Student: The target is a PARP-type domain-containing protein from a Candidatus Rokubacteria bacterium, possibly just one domain of it: MDEDVARQLIHQKLHEGRLPRSRAVDIWVAPGDGQVCDGCGTAIARKQQIVWGIATRDRTSLQFHEDCFQIWDAERLVLAPREPDGGKSPA

The starting binder is a nanobody, numbered sequentially along its chain: QVQLQESGGGLVQAGGSLRLSCAASGNTSGIFIMGWYRQAPGKEREFVAAIQTDGRTLYADSVKGRFTISRDNAKNTVYLQMNSLKPEDTAVYYCASGSLRYWGQGTQVTVSS

Predicted starting complex, target first:
Amino acid sequence: MDEDVARQLIHQKLHEGRLPRSRAVDIWVAPGDGQVCDGCGTAIARKQQIVWGIATRDRTSLQFHEDCFQIWDAERLVLAPREPDGGKSPA
Amino acid sequence: QVQLQESGGGLVQAGGSLRLSCAASGNTSGIFIMGWYRQAPGKEREFVAAIQTDGRTLYADSVKGRFTISRDNAKNTVYLQMNSLKPEDTAVYYCASGSLRYWGQGTQVTVSS
């Protein structure tokens, strides 16, 4: 997938609330097996790596191409560069 | 701390079956993904299968259709049912969890021809 196309899709999904904005935890990387990327919507091939993660606030399971994970992680910060509302981060 | 304990390995003839178990204990509240890697002598450790708490699974191409991963969330235990075993499945099988932070000690699987 062209990185610019993937970035625009991920940005749109974040804007529409179709992807979570909280950070991912419990990250797991493994070879793909045809799973659909939550970012760009195309298959994660066997020669590619799949990234699984859990979004912290809503416990949403995530699966991405490696590149799409990096794009999502960066784009979620642009839309909400700090936690929404001036609430404090937990220590 | 999380501890992972594998069991179920052994010697089996080609075409046979084995069922591996991995029980997680300790502070497991942040553990959502569990899975299996294997390492044959002289080779790099390779991914075999993984499962999330919601039941979604992932398999290496080399084991798809022959191995089935499953999970008992109440027992914090994952299982790997290995059918139609081949000599190339011979390896030490490791349970892994927590962004690959926690690993078991490994259990030997040997498939004779």

Where do they meet?

Tutor: On target strands bearing W28, W52, I54 and S61, and loops bearing D26, D33 and R46. All three binder CDR loops and some framework residues take part. Every structure and binding effect here is computed rather than measured.

Student: What about I to S at position 33, in CDR1, with L to I at position 58, in CDR2?

Tutor: The pair is a predicted gain and becomes the running best. Binder S33 keeps the backbone hydrogen bond to target D26, loses contact with target W52, and adds hydrogen bonds to target D26 and W28. Binder I58 still meets target I50 and W52 and adds A30. The new bonds may help, but neither change is tested alone.

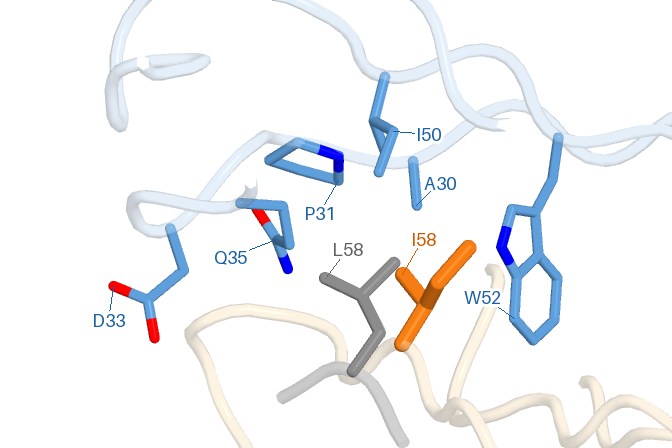
L to I at position 58 near target A30, I50 and W52, with the old side chain gray, the new orange and target residues blue. These views use one predicted model apiece and draw its polar contacts as dashes; the text follows the consensus of the predictions, so the two can differ.

Student: And S to D at position 33?

Tutor: It is strongly disfavored by the calculation. Serine's bonds give way to an uncertain binding arrangement. Plausibly, the new negative charge repels target D26.

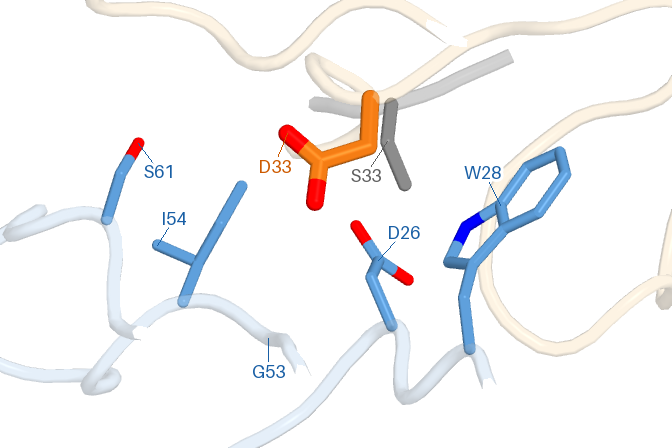
S to D at position 33, with target D26 and W28.

Student: What does A to L at position 96, in CDR3, do?

Tutor: That is computed to be unfavorable. Leucine rests against target W28, which alanine only grazes, while binder L100 loses its contact there. The contacts don't explain why this exchange costs anything.

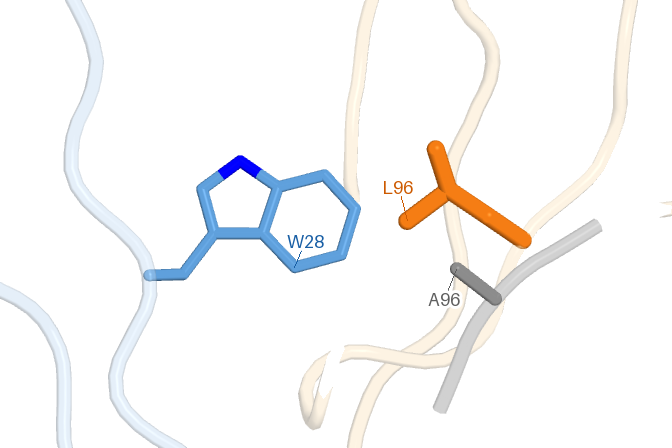
A to L at position 96, with target W28.

Student: Take R to Q at position 56, in CDR2, with G to N at position 98, in CDR3.

Tutor: A large predicted loss. In the running best, binder R56 forms a salt bridge with target D38, bonds to the backbone of S61 and lies against W52 and Q63, while binder G98 brushes target D26. The mutant cannot be placed reliably, and either change could be responsible.

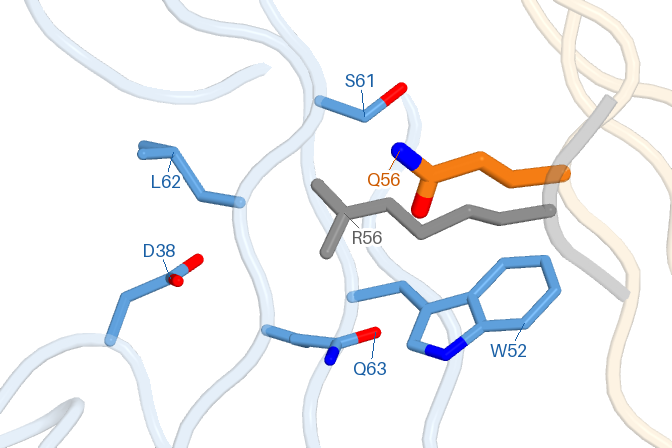
R to Q at position 56, with target D38, W52, S61 and Q63.

Student: How about S to V at position 33 with Y to L at position 59, in CDR2?

Tutor: The calculation disfavors this mutant, and its placement is uncertain. Valine lacks the hydroxyl for bonding to target D26 and W28, whereas binder Y59 only skims target P31. That suggests position 33, without isolating it.

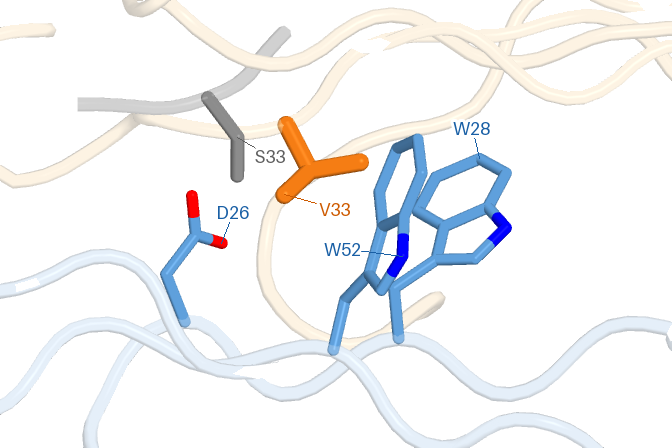
S to V at position 33, with target D26, W28 and W52.

Student: Suppose we combine T to L at position 57, in CDR2, and A to G at position 96.

Tutor: Together they are predicted to be harmful. The original contacts are faint, binder T57 with target Q35 and W52, and binder A96 with target W28. With no dependable model of the mutant's interface, the cause stays unclear.

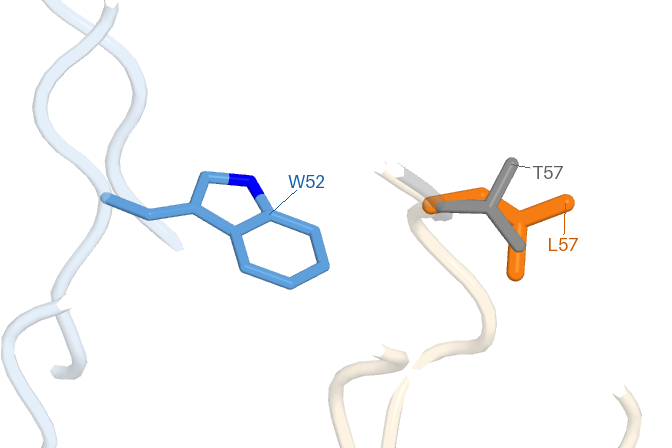
T to L at position 57 near target W52, with the mutant overlaid on the earlier design's pose.

Student: Could S to R at position 33 pair with target D26?

Tutor: It is computed to be highly unfavorable, with no settled binding arrangement. Despite the opposite charge, arginine is probably too long for the spot serine occupies between target D26 and W28.

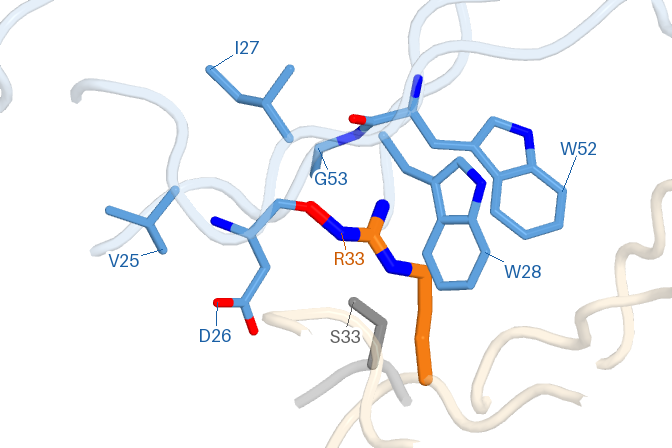
S to R at position 33, with target D26, W28 and W52.

Student: What happens with R to L at position 56?

Tutor: It is favored by the calculation and becomes the running best. Leucine gives up the salt bridge to target D38 and only grazes target W52 and S61. Binder D54 also loses its hydrogen bond to target S61, and binder L100 leaves target W28. The contacts don't explain the gain, but arginine appears dispensable, which casts suspicion on the earlier asparagine at position 98.

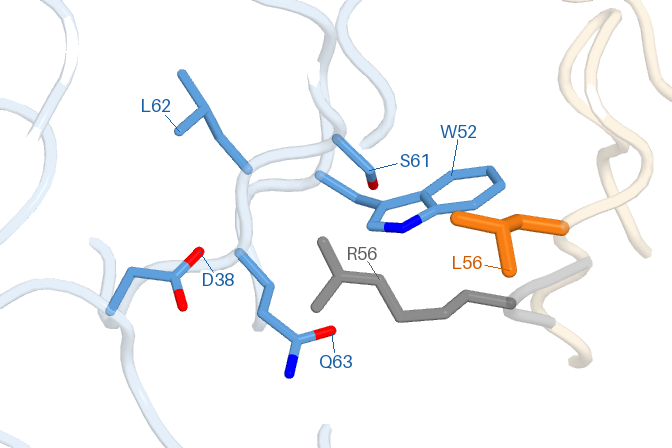
R to L at position 56, with target D38, W52 and S61.

Student: And I to F at position 51, in CDR2, with G to F at position 98?

Tutor: The predicted loss is large, and the mutant's position on the target is unresolved. Binder I51 lightly touches target W52, and binder G98 skims target D26, I27 and W28. Either ring might crowd the interface or distort its loop.

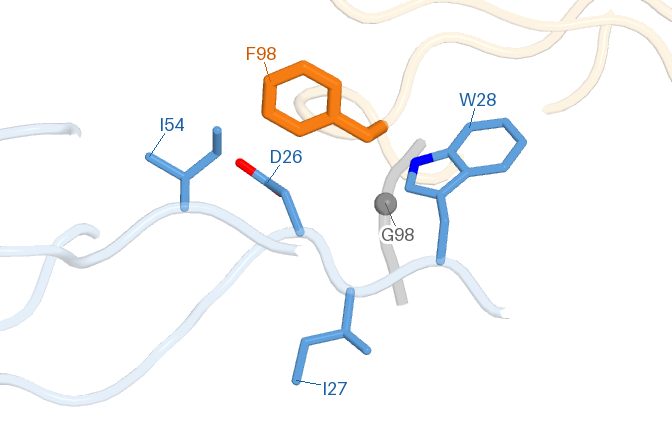
G to F at position 98, with target D26, I27 and W28.

Student: What of L to F at position 100, in CDR3?

Tutor: This one is predicted to be harmful. Leucine has no lasting target contact by now, and phenylalanine just reaches target W28. So faint a contact doesn't account for the result.

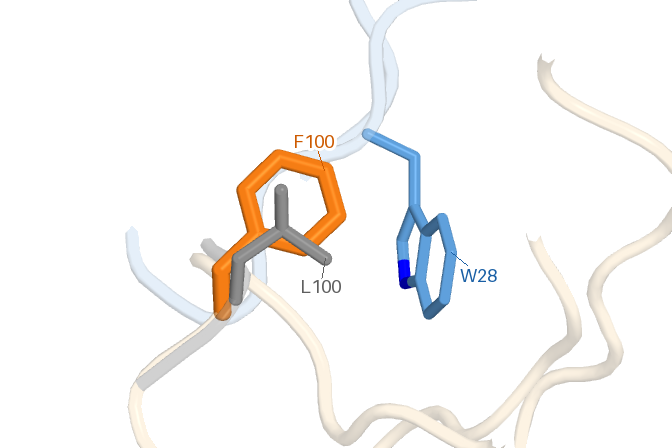
L to F at position 100, with target W28.

Student: Consider S to L at position 33 with G to N at position 98.

Tutor: The calculation strongly disfavors them and yields no trustworthy arrangement. Leucine cannot make serine's side-chain bonds, and asparagine adds bulk where glycine lies close to target D26, I27 and W28. Either or both may matter.

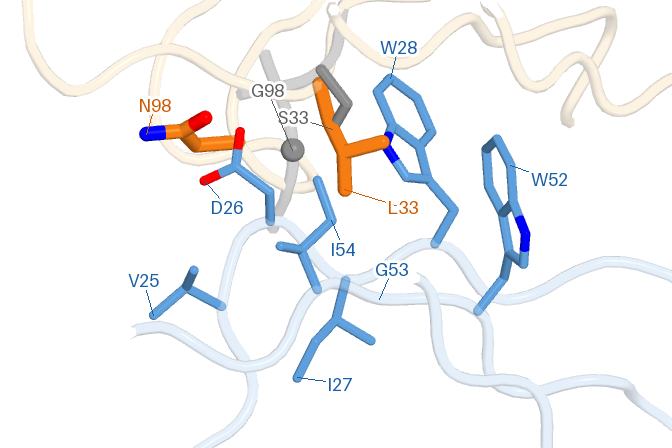
S to L at position 33 and G to N at position 98 near target D26, I27 and W28, overlaid on the earlier design's pose.

Student: How does S to I at position 33 fare with Q to M at position 52, in CDR2?

Tutor: It is predicted to be very harmful, leaving the placement in doubt. Binder Q52 lies against target W52 and I54 and hydrogen-bonds to target S61 and the G53 backbone. Methionine and isoleucine remove polar groups at two bonding positions, a likely cost that can't be split between them.

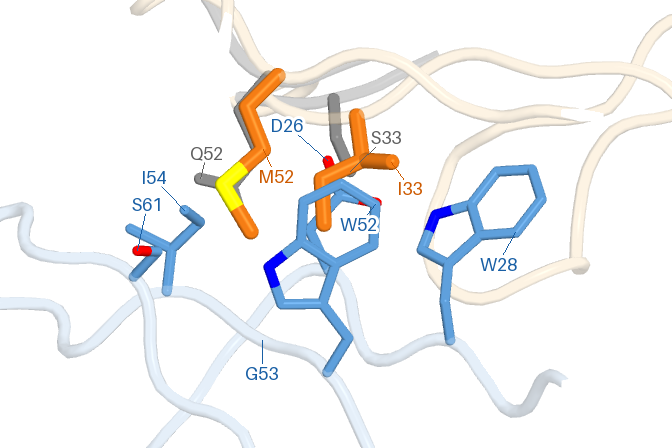
Q to M at position 52 and S to I at position 33, with target D26, W28, W52 and S61.

Student: And G to N at position 30, in CDR1?

Tutor: That is predicted to be harmless, with no clear gain, so the running best stands. Both residues make only glancing contact with target D26.

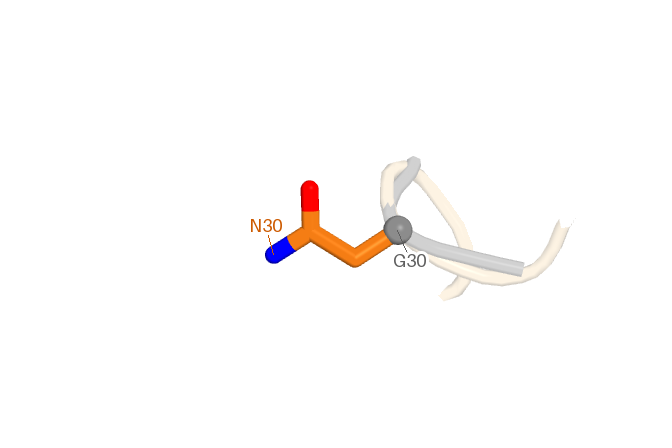
G to N at position 30, with no target residue close enough to draw.

Student: What about S to G at position 33 with G to K at position 35, also in CDR1?

Tutor: The mutant is computed to be very unfavorable and cannot be positioned with confidence. Glycine removes serine's hydroxyl, while lysine puts a long, charged chain where binder G35 grazes target W28. Both are plausible causes.

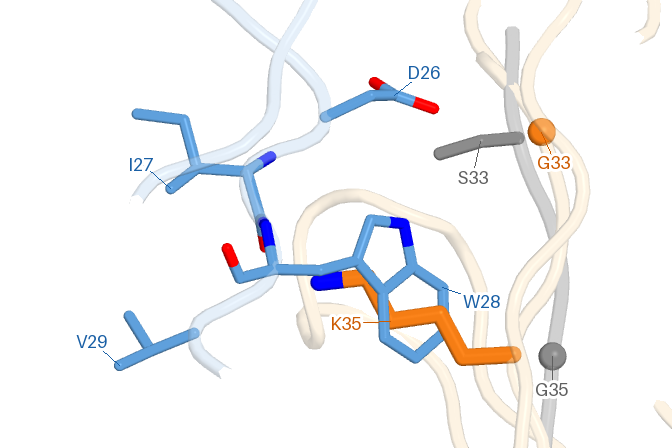
G to K at position 35 and S to G at position 33 near target D26 and W28, overlaid on the earlier design's pose.

Student: What does D to G at position 54, in CDR2, bring?

Tutor: A predicted gain, making it the running best. Neither residue touches the target consistently, and binder I58 loses contact with target I50. The contacts offer no explanation, though glycine may ease the loop's turn.

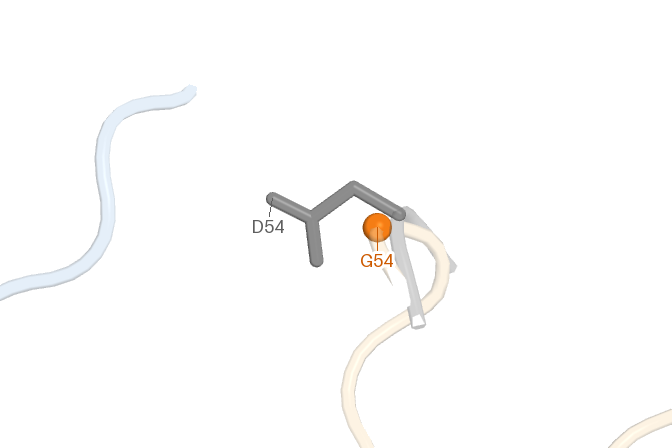
D to G at position 54, with no target residue close enough to draw.

Student: And G to N at position 30 on this background?

Tutor: The calculation is again neutral, and the change is not kept. Asparagine, like glycine, merely brushes target D26.

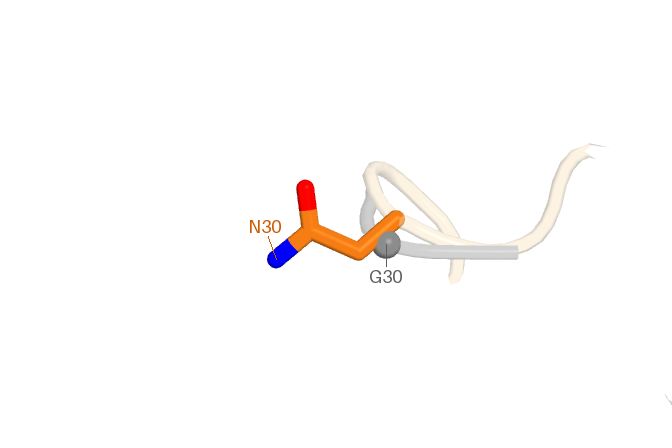
G to N at position 30, with no target residue near enough to show.

Student: Which design comes out best overall?

Tutor: The one with I to S at position 33, D to G at position 54, R to L at position 56 and L to I at position 58. It is strongly favored over the start by the calculation, although its predicted interface is only moderately certain.

Its sequence is: QVQLQESGGGLVQAGGSLRLSCAASGNTSGIFSMGWYRQAPGKEREFVAAIQTGGLTIYADSVKGRFTISRDNAKNTVYLQMNSLKPEDTAVYYCASGSLRYWGQGTQVTVSS

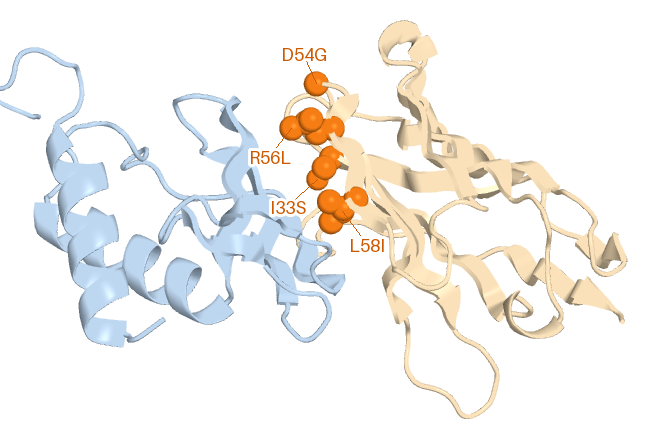
The whole final complex, with the target pale blue, the binder pale orange and side chains differing from the start as orange spheres.

Student: So what does this target want from a binder?

Tutor: The predictions favor a small hydroxyl side chain at binder position 33, bonding to target D26 and W28. Binder Y37, F47 and A50 supply aromatic or small nonpolar surfaces around target W28, binder F32 covers target V25, D26, I54 and R59, and binder I58 meets target W52. Binder Q52 provides an amide for target G53 and S61, and binder S99 bonds to the target I27 backbone. Salt bridges join binder D61 to target R46 and binder K64 to target D33. Most of these are modelled contacts, never varied alone.

In CDR2, the predictions favor glycine over aspartate at 54 and leucine over arginine at 56. They argue against aspartate or arginine at 33, leucine at 96 and phenylalanine at 100. Glycine at 35 and 98 seems worth keeping, though that evidence comes only from paired changes.